Reading the mutants of an antibody against 5-methylcytosine-specific restriction enzyme A

The surface this antibody Fv covers runs from a helix through an acidic loop and a short strand to a second loop. It belongs to 5-methylcytosine-specific restriction enzyme A from Bacillota, and the sequence may represent just one domain.

Target: MPNKDDFLKEIQKLLNGAKSKGASYIDINSGEVHRSLGGYPGKKHAMPSCCDAMYELMKDNDEIISAPQSGKGASLTIRYYI

Starting antibody: VH: EVQLQQSGADLVKPGASVKLSCTASGFFFPVHFLHWVKQRPEQGLEWIGRILPVIGKTKYDPKFQGKATITTDTSSNTAYLQLSSLTSEDTAVYYCASSNPQSRERMAYWGQGTSVTVSS VL: DIQMTQSPASLSASVGETVTITCRASGNVKPFLAWYQQKQGKSPQLLVYSTYNLADGVPSRFSGSGSGTQYSLKINSLQPEDFGSYYCQHYYSYPFTFGGGTKLEIK

Here is the predicted structure of the unmutated complex.
Amino acid sequence: MPNKDDFLKEIQKLLNGAKSKGASYIDINSGEVHRSLGGYPGKKHAMPSCCDAMYELMKDNDEIISAPQSGKGASLTIRYYI
Amino acid sequence: EVQLQQSGADLVKPGASVKLSCTASGFFFPVHFLHWVKQRPEQGLEWIGRILPVIGKTKYDPKFQGKATITTDTSSNTAYLQLSSLTSEDTAVYYCASSNPQSRERMAYWGQGTSVTVSS
Amino acid sequence: DIQMTQSPASLSASVGETVTITCRASGNVKPFLAWYQQKQGKSPQLLVYSTYNLADGVPSRFSGSGSGTQYSLKINSLQPEDFGSYYCQHYYSYPFTFGGGTKLEIK
Repeated sequence: MPNKDDFLKEIQKLLNGAKSKGASYIDINSGEVHRSLGGYPGKKHAMPSCCDAMYELMKDNDEIISAPQSGKGASLTIRYYI
Repeated sequence: EVQLQQSGADLVKPGASVKLSCTASGFFFPVHFLHWVKQRPEQGLEWIGRILPVIGKTKYDPKFQGKATITTDTSSNTAYLQLSSLTSEDTAVYYCASSNPQSRERMAYWGQGTSVTVSS
Repeated sequence: DIQMTQSPASLSASVGETVTITCRASGNVKPFLAWYQQKQGKSPQLLVYSTYNLADGVPSRFSGSGSGTQYSLKINSLQPEDFGSYYCQHYYSYPFTFGGGTKLEIK
């Protein structure tokens, strides 16, 4: 099962990849990040830790494109500006 | 209706600490950035820092690092500003303000301000 | 850290005039530049965000402009309720610094 540090590394990898391609932003979804590292979907998952990693890397000028009512769930999508 | 209600005025002695509160209503508190701003008498606005309550992560202006501590209690929709080792330079009105990451507006809602007076 | 230099520090104008307040940033902040109005004894109020966009309820006589390091707030057809202090602020990178302010007096 991925932990928060695993999710932080994956999200940072995605951000670095977008920067190297000259993108002005990247939209990252928590469900997709967790699926890429495994253990989701499933009976036991670490979606709260994935969302925590996404919020940790969020800047004030970044945007929440969608979010679940709880603030942490598979629909969380953040637009990170590069 | 969005509201930020701040605690009442404080008169404190040099060297003491004070903890100000800002209680939010009318929005989903955990995902809003909560900012604190200082305004000394007859002077401009200074950004102190902000917190994202859902994870408790803070950012500060370096000149307030060690002076100011921002915390939250998400169960009461309340943000706090603690000021330590008070001096006369800390005499000011302190505002809280909120930024909704699902909106492009930044610091759109402001509390009424809390006056802190440091006197010997 | 990005510093904001706001000018003029004070300004007197008559009702009906057009005024412009400027801010210069020490680095590029586009488009993350806001303007606030503060009436004496009151909290600041957001006027403009993202350089150009009026906050909800702000009259259309207010407008923001600029790019890079140079930004302006224009007030057309000045009204009596427009007196007070005006501040620019960037939110490009931490810390989010304010300009020194402009006190607008109506004559």

Numbering is sequential along each chain, and antibody residues are marked heavy or light. On the target, the helix presents D52, Y55 and E56, the acidic loop spans M58 to D62, the strand carries E63 and I64, and the second loop spans A67 to K72.

Every structure and outcome here comes from computation, not from a laboratory measurement. Each mutant is built on the current lead, initially the starting antibody, and compared with it.

1. Heavy F33L/light F32W shrinks the CDR-H1 ring lying against target M58, K59 and D60 and enlarges the CDR-L1 ring against target N61. The pair is predicted to weaken binding greatly. No reliable pose emerges, so contacts cannot explain the loss, though the acidic loop may need closely fitted rings on both sides.

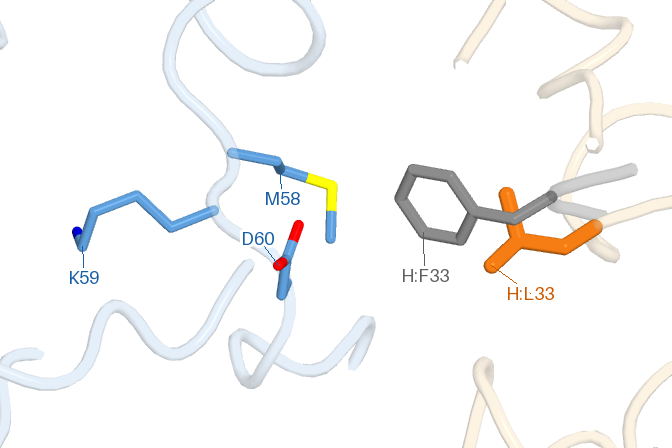
Heavy F33L beside target M58, K59 and D60, with the old side chain gray, the new one orange and the target blue. Throughout, dashed lines are the polar contacts of just the one model drawn; only those that persist from model to model count as bonds in the text.

2. Heavy F28G/L52K removes the CDR-H1 ring touching target S70 and G71 and puts a charge where a CDR-H2 leucine rests on target Y55. This mutant loses much of its predicted affinity, and its placement is uncertain. Glycine may loosen its loop, or lysine may be costly to bury against tyrosine.

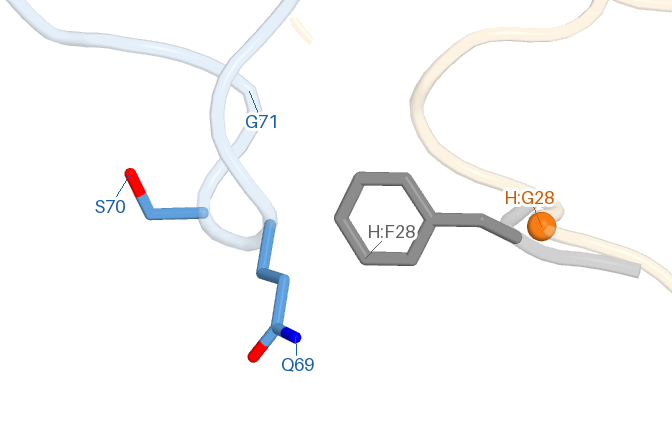
Heavy F28G, overlaid on the lead's pose, near target Q69, S70 and G71.

3. Heavy I55L/light F32G reshapes the CDR-H2 residue lying along target D52, Y55 and E56 and strips away the ring beside target N61. With both introduced, the antibody is expected to be a far weaker binder. The model cannot place it reliably. Losing a whole ring is the more drastic change, but leucine's different branching could also matter.

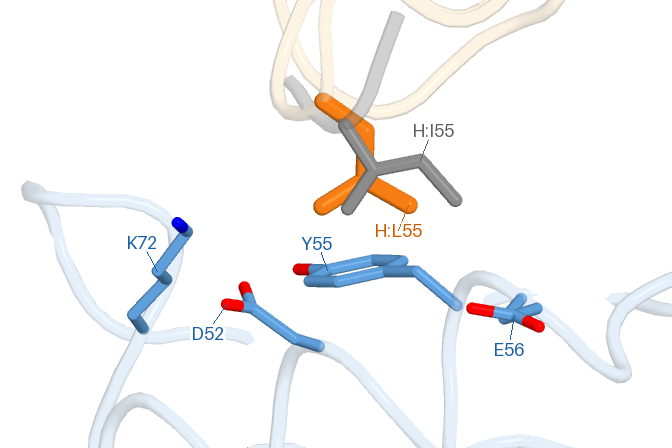
Heavy I55L with target D52, Y55, E56 and K72.

4. Heavy Q102I/light F32N makes a CDR-H3 contact with target I64 hydrophobic and the contact with target N61 polar. If the antibody takes on both, its predicted engagement is severely impaired, with no dependable pose. Matching like with like looks sensible, but light F32 has now been replaced in three unfavorable pairs, which suggests its ring is useful.

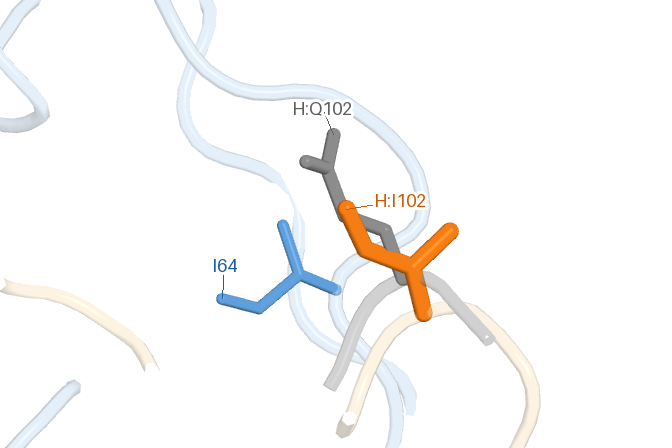
Heavy Q102I next to target I64.

5. Heavy R50L/V54Y, both in CDR-H2, removes a salt bridge to target D60 and enlarges a valine touching target Y55 and K72. Predicted binding is about level with the current lead, which stays. Heavy L50 only grazes target D60, while heavy Y54 keeps the valine's contacts, reaches target G71 and hydrogen-bonds to the backbone of target S70 and K72. Heavy S99 also picks up a hydrogen bond to target D60. These gains plausibly offset the lost bridge.

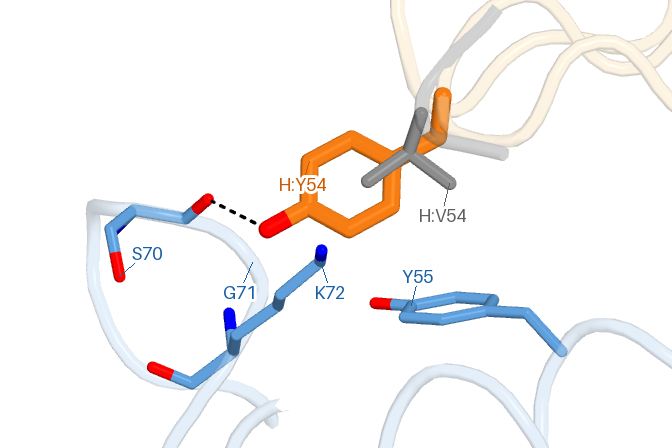
Heavy V54Y among target Y55, S70, G71 and K72.

6. Heavy F33L/R106K shrinks the ring on target M58, K59 and D60 and replaces a CDR-H3 arginine that hydrogen-bonds to the backbone of target D60 and D62. The combination sharply weakens modelled binding and leaves the pose unresolved. Lysine keeps the charge but lacks arginine's broad array of hydrogen-bond donors. Heavy F33L, shared with mutant 1, is also a suspect.

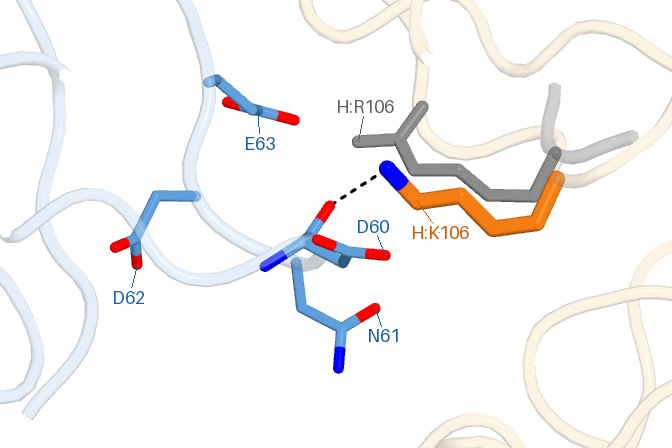
Heavy R106K near target D60, N61, D62 and E63.

7. Heavy V54A/I55F trims the contact with target Y55 and K72 and adds bulk against target D52, Y55 and E56. The mutant suffers a large loss of predicted affinity. Without a trustworthy pose, one can only infer that shifting volume between these neighbors spoils their fit to the helix.

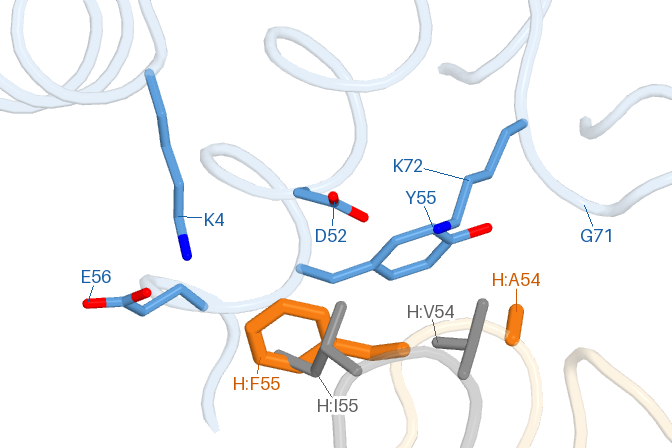
Heavy V54A/I55F with target K4, D52, Y55, E56, G71 and K72.

8. Heavy K57H/P101F shortens a CDR-H2 lysine that hydrogen-bonds to the backbone of target E56. It also replaces a CDR-H3 proline that touches target M58 and I64 and forms a backbone hydrogen bond with the latter. The antibody becomes a much weaker binder in the model, with no settled position. Histidine may not reach far enough, or phenylalanine may disturb a loop shaped by proline.

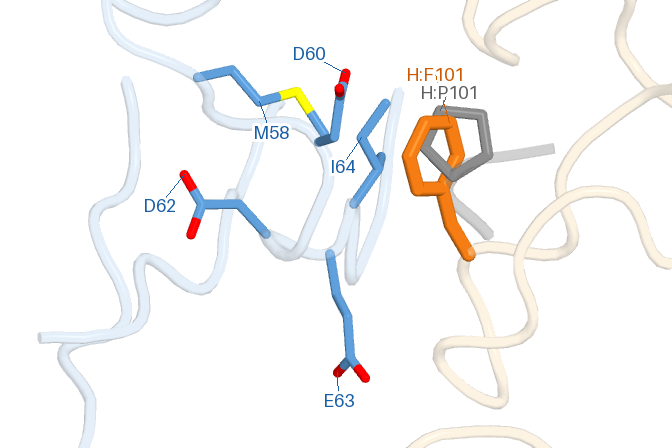
Heavy P101F near target M58, D60, D62, E63 and I64.

9. Heavy V31I/I55N lengthens a CDR-H1 side chain against target Y55 and I64 and makes the helix contact at target D52, Y55 and E56 polar. Engagement is predicted to be badly impaired, and no clear pose is found. The extra carbon may crowd the interface, while asparagine offers less nonpolar surface to the target's tyrosine.

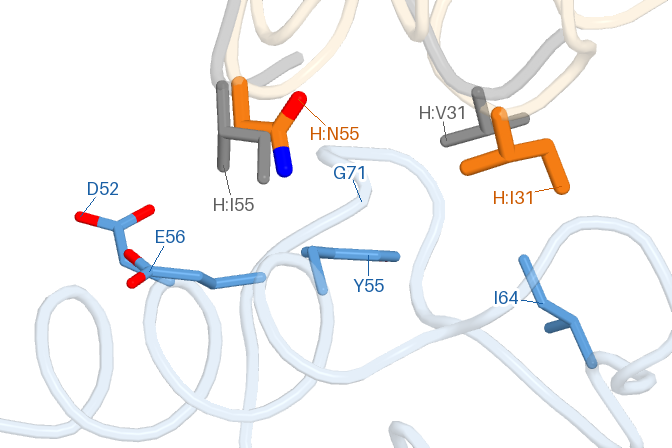
Heavy V31I/I55N with target D52, Y55, E56, I64 and G71.

10. Heavy I55T/Q102G reduces the side chain on target D52, Y55 and E56 and removes the one on target I64. Computed binding falls far below the current lead, again without a reliable pose. Four different replacements of heavy I55 have now fared poorly, hinting that both its shape and its hydrophobicity matter, although each came with a second mutation.

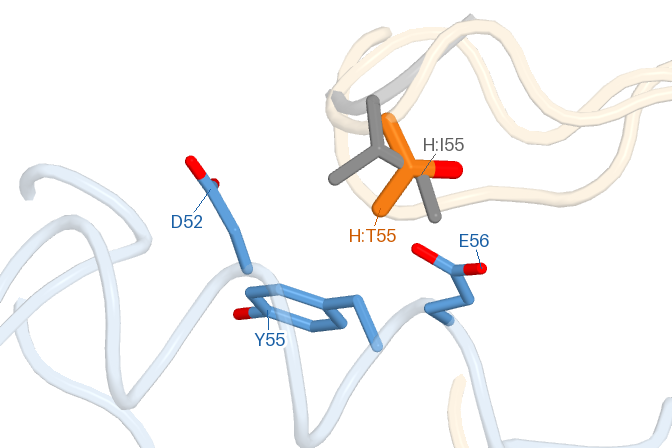
Heavy I55T, overlaid on the lead's pose, beside target D52, Y55 and E56.

11. Heavy P30L/light Y94V replaces a CDR-H1 proline that has no consistent target contact and a CDR-L3 tyrosine that rests on and hydrogen-bonds to target D60. The pair is predicted to strengthen binding greatly and becomes the current lead. Heavy L30 now lies against target S70, and heavy F28 shifts to target P68 and Q69. Light V94 still touches target D60 and bonds to it through its own backbone. A reshaped CDR-H1 and a smaller neighbor for the aspartate may let the antibody seat better, but their contributions cannot be separated.

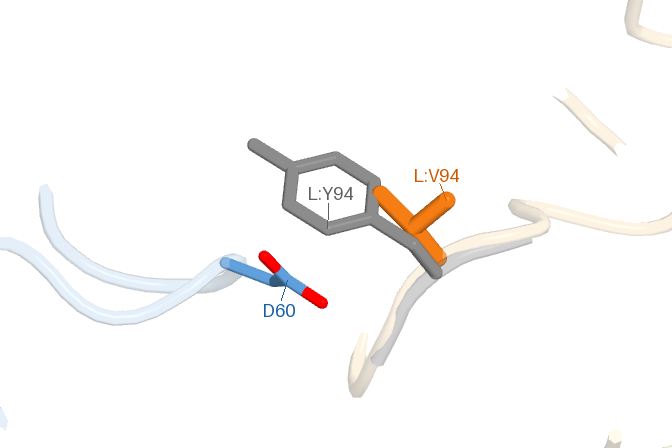
Light Y94V at target D60, with the earlier antibody overlaid on the mutant's pose.

12. Heavy F28Y/light F96Y adds a hydroxyl to each of two rings, one on target P68 and Q69, the other in CDR-L3 on target D60. This mutant's predicted affinity drops steeply. Light Y96 gains a hydrogen bond to target D60, but the backbone bonds from light V94 to target D60 and light Y92 to target N61 disappear. Heavy Y28 keeps only target Q69. The added hydroxyls seem to displace better interactions than they supply.

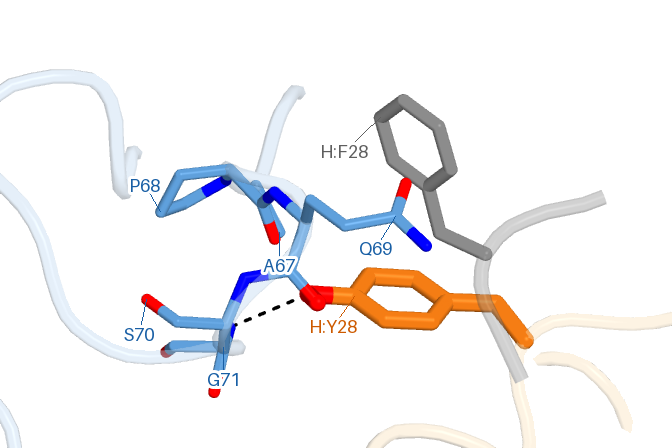
Heavy F28Y along target A67, P68, Q69, S70 and G71.

13. Heavy R50D/light V94N changes two partners of target D60: the arginine, now hydrogen-bonded to its backbone, and the valine against it. The result is expected to be a weaker binder. Heavy D50 puts a negative charge close to target D60, light N94 makes no lasting contact, and heavy L30 loses target S70. Repulsion is a plausible cause, since neutral leucine at heavy 50 was tolerated in mutant 5, albeit in a different setting.

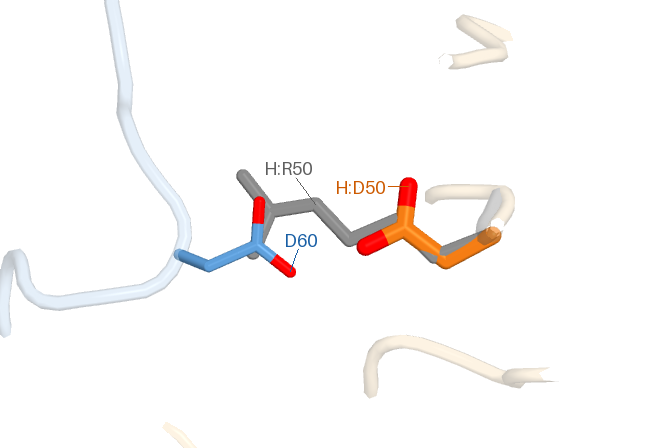
Heavy R50D at target D60, with the lead overlaid on the mutant's pose.

14. Heavy F28N/light Y92N replaces the ring on target P68 and Q69 and a CDR-L3 tyrosine whose backbone hydrogen-bonds to target N61. With these mutations, predicted engagement is enhanced, and the mutant becomes the current lead. Heavy N28 hydrogen-bonds to the backbone of target P68 and Q69. Light N92 keeps the backbone bond and adds a side-chain bond to target N61. Compact amides probably suit these polar loop edges, though neither mutation is tested alone.

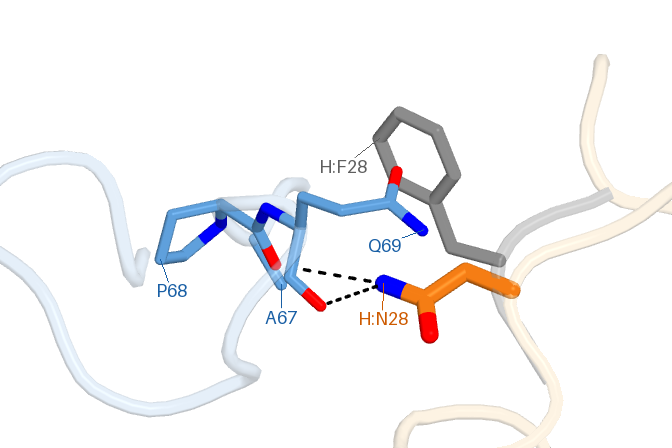
Heavy F28N beside target A67, P68 and Q69.

15. Heavy L30P/R106N restores proline where leucine touches target S70 and shortens the arginine that now forms a salt bridge with target E63 and a hydrogen bond to the backbone of target N61. Modelled binding is down against the current lead. Heavy P30 still touches target S70, but heavy N28 loses its bond to target Q69, and heavy N106 has no stable partner. The loss of arginine's reach and charge is a likely contributor.

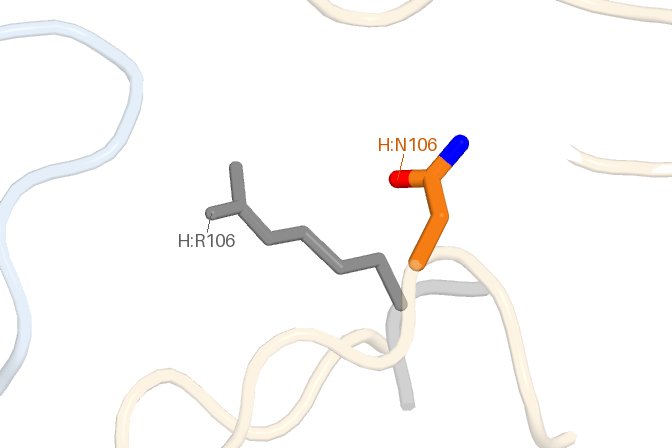
Heavy R106N, with the lead overlaid on the mutant's pose and no target residue near enough to draw.

The best design overall is mutant 14, carrying heavy F28N/P30L and light Y92N/Y94V. It is predicted to bind far better than the starting antibody, and its interface is modelled with confidence.

Final antibody: VH: EVQLQQSGADLVKPGASVKLSCTASGFNFLVHFLHWVKQRPEQGLEWIGRILPVIGKTKYDPKFQGKATITTDTSSNTAYLQLSSLTSEDTAVYYCASSNPQSRERMAYWGQGTSVTVSS VL: DIQMTQSPASLSASVGETVTITCRASGNVKPFLAWYQQKQGKSPQLLVYSTYNLADGVPSRFSGSGSGTQYSLKINSLQPEDFGSYYCQHYNSVPFTFGGGTKLEIK

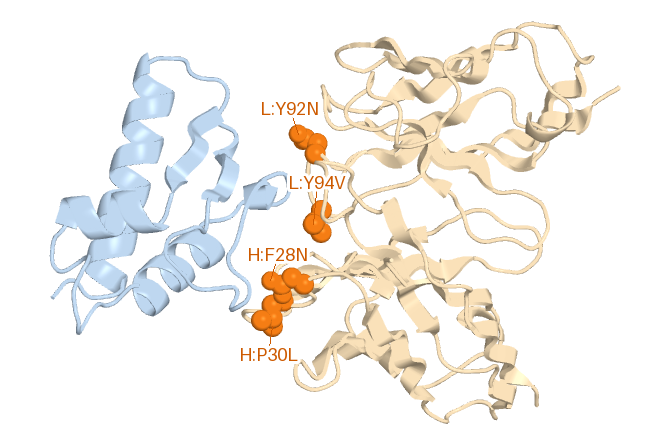
The final complex, with the target pale blue, the antibody pale orange and side chains that differ from the start as orange spheres.

What this target wants must be inferred from paired mutations. The predictions favor surrounding target D60 with the positive charges of heavy R50 and K59 and the nonpolar side chains of light V94 and F96. Beside it, target N61 suits a small amide at light 92 and a phenylalanine at light 32, while target E63 takes long cations, heavy R104 and R106.

Around target Y55 and M58, the predictions favor closely fitted hydrophobic residues: heavy F33, L52, V54 and I55. The second loop suits a backbone-bonding asparagine at heavy 28 next to a leucine at heavy 30.

They disfavor negative charge near target D60, tyrosines added together at heavy 28 and light 96, and replacements for heavy F33, I55, R106 or light F32, even conservative ones. A new hydrogen bond appears worthwhile when it preserves the backbone bonds that already hold the acidic loop.